# A helical minibinder against ribosomal RNA large subunit methyltransferase H

The binder covers a surface made of two helices and neighbouring loops on ribosomal RNA large subunit methyltransferase H from Cyanophyceae. The patch is largely hydrophobic, with charged side chains around it, and the 63-residue minibinder meets it mainly through helices 1 and 3. All structures and effects on binding described here come from prediction, with none measured at the bench.

Target sequence: MAQSFPKVKIIAVGKVKKSWLKEGIALYAKRLPEIEMVEIKDSNKENEADKLLSLISAQDRLVVMAEYGKAYDSIAFANWLGREAFGTLVLFIGGPEGIGDRLRSHQSISLSAMTFPHEIARLVLLEQLYRAKTILNNGSYHK

Starting binder: MTPEEAVEVIYEVYESDDESLKEDKEILRKAIEAFEDSDDPQLLWLLKVMYNLIDEVEKERAQ

Computed backbone of the complex, before any changes:
Amino acid sequence: MAQSFPKVKIIAVGKVKKSWLKEGIALYAKRLPEIEMVEIKDSNKENEADKLLSLISAQDRLVVMAEYGKAYDSIAFANWLGREAFGTLVLFIGGPEGIGDRLRSHQSISLSAMTFPHEIARLVLLEQLYRAKTILNNGSYHK
Amino acid sequence: MTPEEAVEVIYEVYESDDESLKEDKEILRKAIEAFEDSDDPQLLWLLKVMYNLIDEVEKERAQ
Repeated sequence: MAQSFPKVKIIAVGKVKKSWLKEGIALYAKRLPEIEMVEIKDSNKENEADKLLSLISAQDRLVVMAEYGKAYDSIAFANWLGREAFGTLVLFIGGPEGIGDRLRSHQSISLSAMTFPHEIARLVLLEQLYRAKTILNNGSYHK
Repeated sequence: MTPEEAVEVIYEVYESDDESLKEDKEILRKAIEAFEDSDDPQLLWLLKVMYNLIDEVEKERAQ
């Protein structure tokens, strides 16, 4: 079986301004050495999409985090992550304007039905990634 | 507690000052207790995630 927690690049729009949230994200990042985090400058959703596409290669698998995306529970998300993949998995979190039109044709995932500040969305993604890692490693964090 | 009230708690904590982490934890603790039997498990989960994260940040700052 080729299920394992993958190398992931998170590309997110904007800065995390709240110091406690920045510190908390760093704590999750410490637990997740598989994750690289890249920040792009907040602008408009089309410029953000252009910048995102310039940062990834043709071999990378781009998935957009969006409310309109496929909803996953934690076990399904872990299984989806654990599948064998070609290239780096790139997870994109858009800025306040949302997701640029060019990205609508890409695969999308929803981890929450609620609209929160995009800084909280980054926290949600990291927590769900950590939960997925513990599920794939037969851990109990999820419960 | 109603889901709308729980969302207000999340926004209040998100927007609070760095000096108020102890107060933020207490607000979240009370919200978790008040929302525990709700029919919105994702929202309850988010309250718990925020509480645990702030608790961990406090412990790191105390080192």

Each candidate makes one edit to the incumbent, the best design so far. Edits always refer to binder positions.

## Helix 3 along the target's helices

W45R outperforms the starting design in silico and becomes the incumbent. The binder's Trp45 lies against target Val124, Glu127 and Gln128, hydrogen-bonding to Glu127. Arginine rests instead against target Arg131, despite their like charges, and binder Glu15 gains a backbone hydrogen bond to target Lys18. A flexible polar side chain may suit this polar rim, though the contacts do not clearly explain the gain.

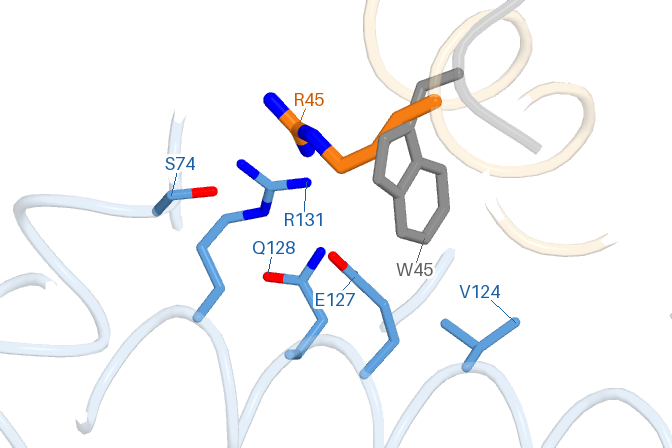
W45R, with the old side chain in gray, the new one in orange, and target Ser74, Val124, Glu127, Gln128 and Arg131 in blue. Only one of the repeated predictions is pictured each time, with dashes for its possible hydrogen bonds; the text goes by what most predictions agree on, which may be fewer bonds.

E60L underperforms the incumbent in silico. Near the end of helix 3, glutamate leans on target Leu27. Leucine might seem a natural partner there, but the binder adopts another pose, in which its Leu60 has no consistent contact.

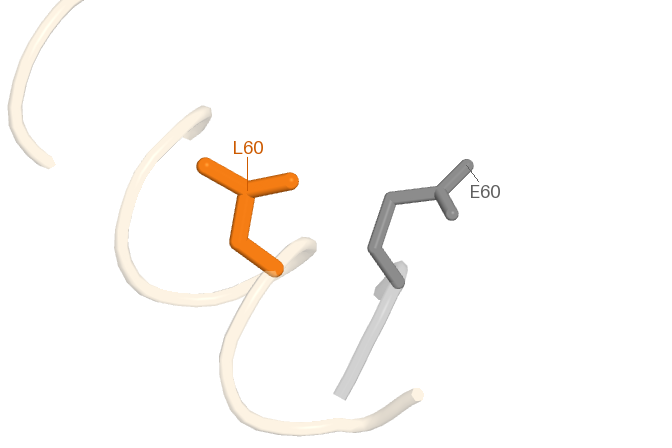
E60L, with the old binder laid onto the new pose and no target residue near enough to draw.

## Helix 1 and the adjoining loop

The S16W candidate underperforms by a wide margin in silico. The binder's loop serine only grazes target Lys18 and Trp20, yet with tryptophan no reliable pose emerges. The loop may need a small or polar residue to hold its shape.

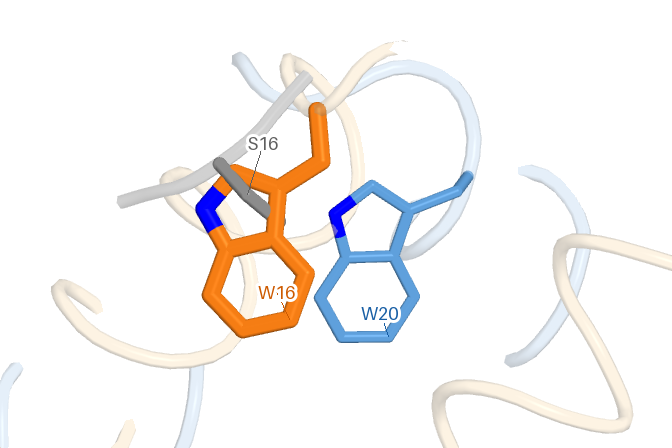
S16W laid onto the earlier design's pose, beside target Trp20.

With Y14R, the binder heavily underperforms in silico. Its Tyr14 nestles among target Leu21, Pro117, Glu119 and Ile120 and hydrogen-bonds to Glu119. Arginine could in principle pair with that glutamate, but the pose changes and it finds no lasting partner. The site probably favors a ring that covers nonpolar surface while presenting a polar tip.

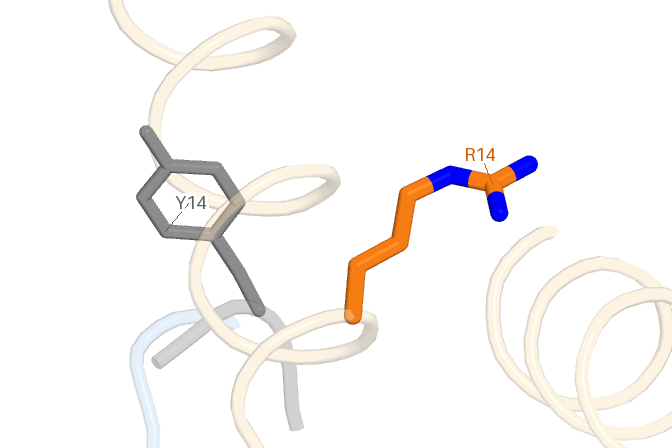
Y14R, with the old binder superimposed on the new pose and no target residue within drawing range.

V7Y also underperforms greatly in silico. The helix 1 valine sits against target Met114, whereas the tyrosine candidate cannot be placed with confidence. The ring is plausibly too large for the space between the helix and the target's loop.

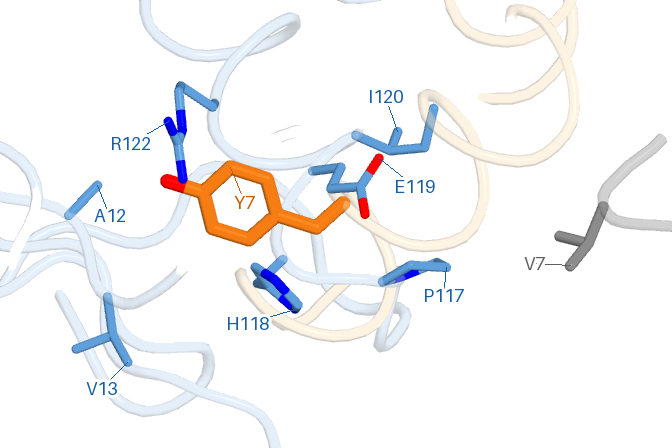
V7Y laid onto the earlier design's pose, with target residues including Pro117, His118, Glu119 and Ile120.

Y11L underperforms the incumbent by a long way in silico. Tyrosine covers target Phe116 and Pro117 and hydrogen-bonds to the backbone of Thr115. With leucine the binder sits differently and this position loses steady contact, suggesting that hydrophobicity alone cannot replace tyrosine's shape and reach.

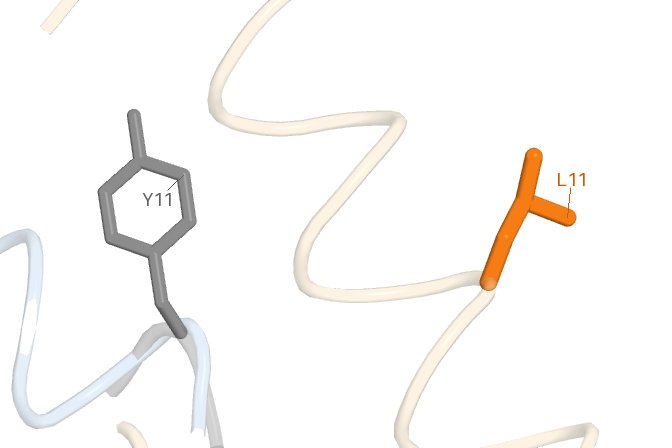
Y11L, with the old binder laid onto the new pose and no target residue close enough to show.

## The middle of helix 3

L53T outperforms the incumbent by a large margin in silico and is carried forward alongside W45R. Leucine touches target Trp20, Gly24, Tyr28 and Leu123, and threonine keeps all but Tyr28.

Helix 1 adjusts too. Binder Pro3 and Glu4 reach target Met114, and binder Ile10 moves from target Phe116 to Pro117. Binder Val13 leaves target Trp20, and the backbone bond from binder Glu15 to target Lys18 drops out. A shorter side chain facing the target's helix may let the whole binder settle more comfortably.

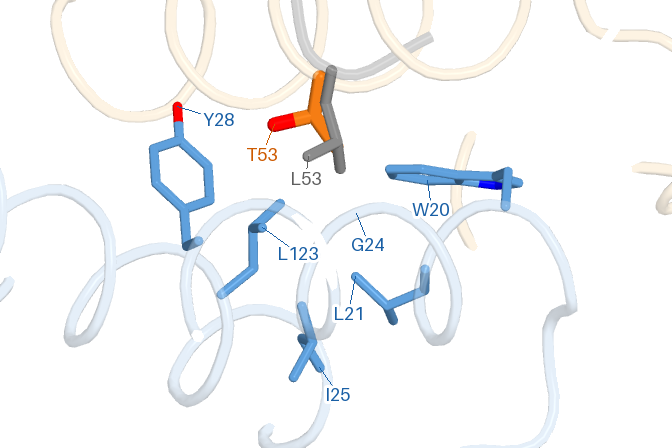
L53T among target Trp20, Leu21, Gly24, Ile25, Tyr28 and Leu123.

Against this new incumbent, I54W underperforms in silico. Both side chains contact target Trp20, so the larger ring adds no partner. Binder Gln42 gains target Ala71, but binder Ile10 and Asp18 lose their packing against target Pro117 and Ser19, respectively, and binder Ser16 loses a backbone hydrogen bond to target Lys18. The added bulk seems to disturb the surrounding fit.

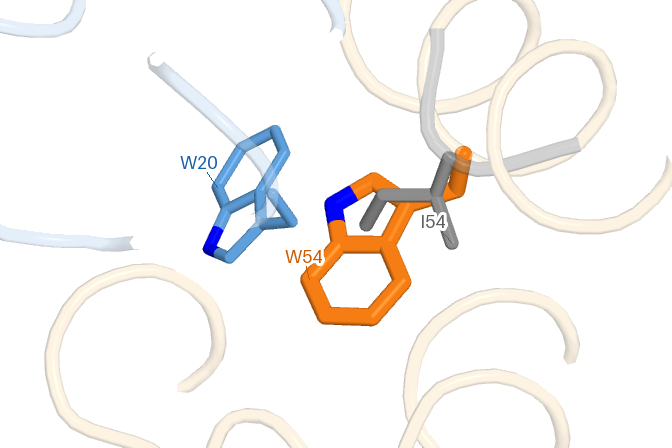
I54W beside target Trp20.

L46I outperforms in silico and joins the retained edits. Leucine meets target Phe116, Ile120 and Val124, while isoleucine keeps only Phe116 and Val124. Branching nearer the backbone may fit this hydrophobic patch better, but the contacts alone do not account for the improvement.

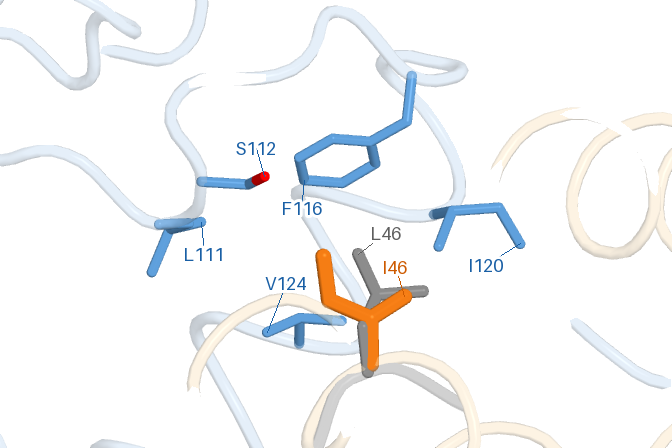
L46I with target Leu111, Ser112, Phe116, Ile120 and Val124.

V49F, made on the incumbent that now carries W45R, L53T and L46I, underperforms severely in silico. Valine fits against target Leu123, Val124 and Glu127. Phenylalanine brings a different pose and has no stable contact in it, probably because the original site cannot hold the ring.

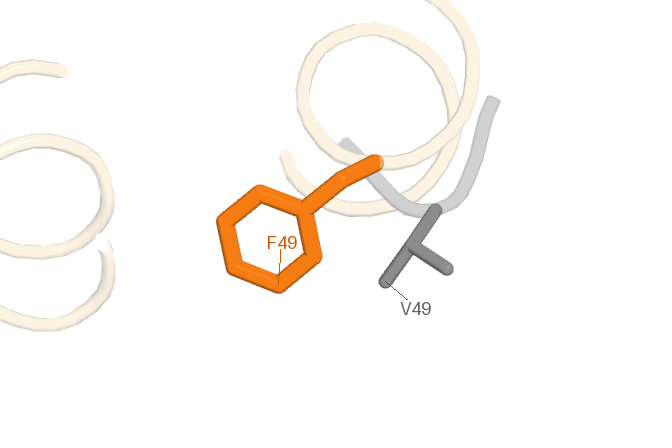
V49F, with the old binder overlaid on the new pose and no target residue near enough to draw.

## The target's loops and Trp20

D18Q runs about level with the incumbent in silico and is not kept. Either residue in this binder loop touches and hydrogen-bonds to target Ser19. Glutamine also reaches target Lys18, and binder Leu43 picks up target Met114, to no evident advantage. The negative charge appears dispensable.

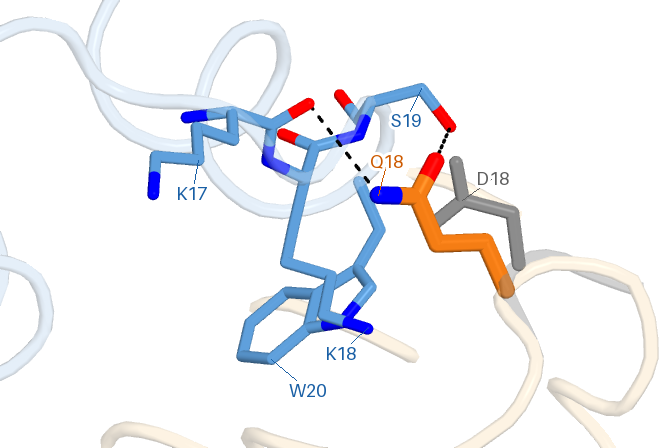
D18Q with target Lys17, Lys18, Ser19 and Trp20.

Q42N performs much like the incumbent in silico, so glutamine stays. Early in helix 3, the binder's Gln42 hydrogen-bonds to the backbone of target Ser110 and lies against Leu111 and Ser112. The shorter asparagine merely brushes target Ala71, Tyr72, Leu111 and Ser112, which suggests that the hydrogen bond contributes little.

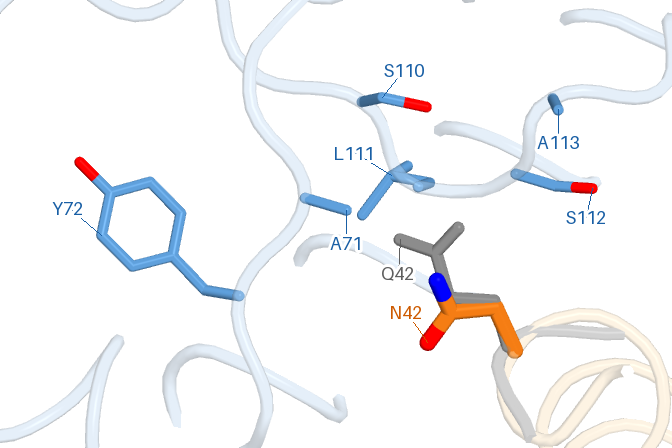
Q42N with target Ala71, Tyr72 and Ser110 through Ala113.

E15W makes no appreciable difference in silico and is set aside. Glu15, at the end of binder helix 1, again has its backbone hydrogen bond to target Lys18 in this incumbent. Tryptophan only skims that lysine, so its large surface seems to go unused.

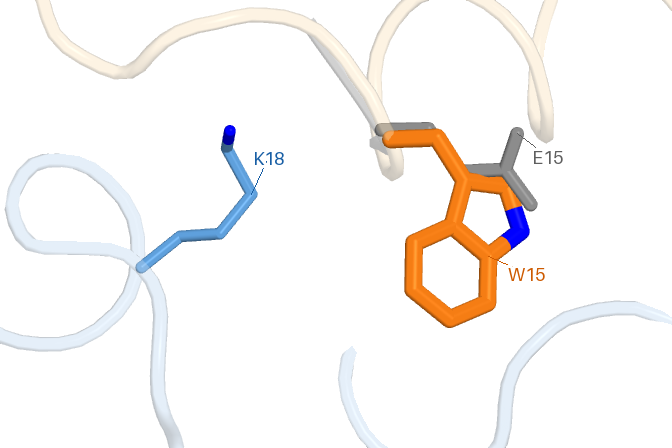
E15W beside target Lys18.

E15M likewise roughly matches the incumbent in silico without replacing it. The backbone bond again gives way to a glancing contact with target Lys18. Such different side chains faring alike points to a tolerant edge position.

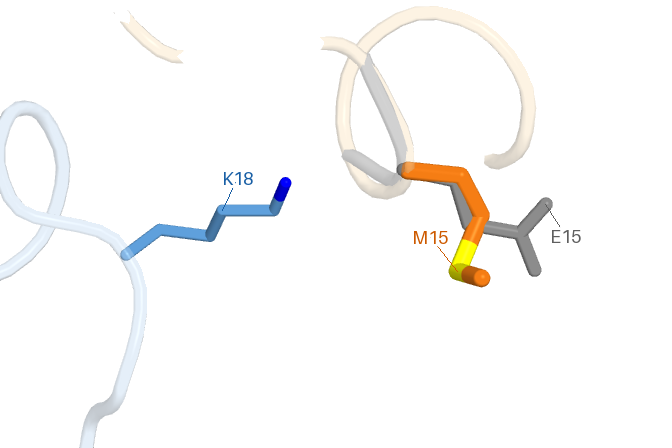
E15M beside target Lys18.

The Q42G candidate is about even with the incumbent in silico and is not adopted. Glycine gives up the bond to target Ser110 and the packing beside it, retaining faint contact with Leu111, while binder Leu43 gains target Met114. Even removing this side chain appears to cost little.

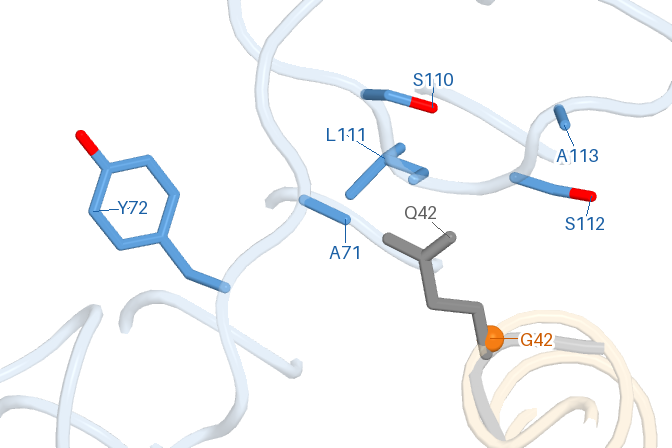
Q42G with target Ala71, Tyr72 and Ser110 through Ala113.

Q42I underperforms in silico. Of glutamine's partners, isoleucine keeps only target Ser112, and binder Val49 loses target Val124. Asparagine and glycine both forgo the Ser110 bond without penalty, so the likelier cause is a branched, nonpolar side chain sitting awkwardly against this loop.

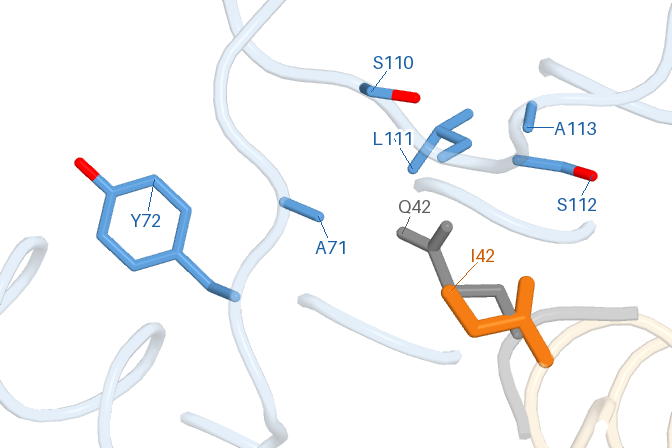
Q42I with target Ala71, Tyr72 and Ser110 through Ala113.

I54L is on a par with the incumbent in silico, and isoleucine remains. Leucine preserves the contact with target Trp20, while binder Asp18 gains a hydrogen bond to that residue's backbone and binder Leu43 meets target Met114. Taken with I54W, this suggests that moderate size matters more here than branching.

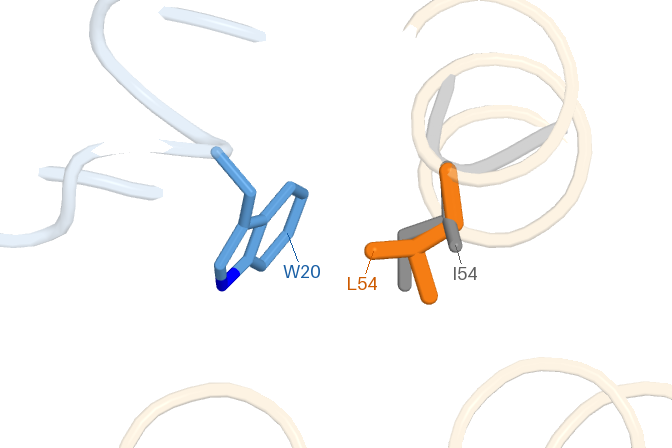
I54L beside target Trp20.

## The interface as a whole

The best design carries W45R, L46I and L53T. It far outperforms the start in silico, and its interface is predicted with confidence.

Final binder: MTPEEAVEVIYEVYESDDESLKEDKEILRKAIEAFEDSDDPQLLRILKVMYNTIDEVEKERAQ

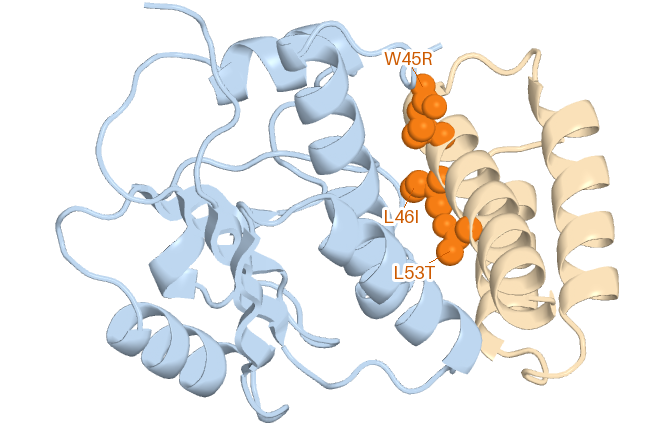
The final complex, with the target in pale blue, the binder in pale orange, and the side chains changed by W45R, L46I and L53T as orange spheres.

On binder helix 1, the predictions favor a compact Val7 against target Met114 and tyrosines at positions 11 and 14 around target Pro117, with Tyr14 hydrogen-bonding to target Glu119. On helix 3, they favor modest side chains over the hydrophobic centre: Ile46 on target Phe116 and Val124, Val49 and Thr53 around target Leu123, and isoleucine or leucine at 54 on target Trp20.

At the rim, they prefer arginine to tryptophan at binder position 45 and glutamate to leucine at 60. Binder Glu56 and Arg61 form modelled salt bridges with target Arg31 and Glu23, respectively, though no candidate tests them. Binder positions 15 and 18 tolerate the edits tried, and 42 accepts glutamine, asparagine or glycine but fares worse with isoleucine. Above all, the predictions favor keeping both helix 1 tyrosines at the interface and avoiding large aromatics at binder positions 7, 16, 49 and, less sharply, 54.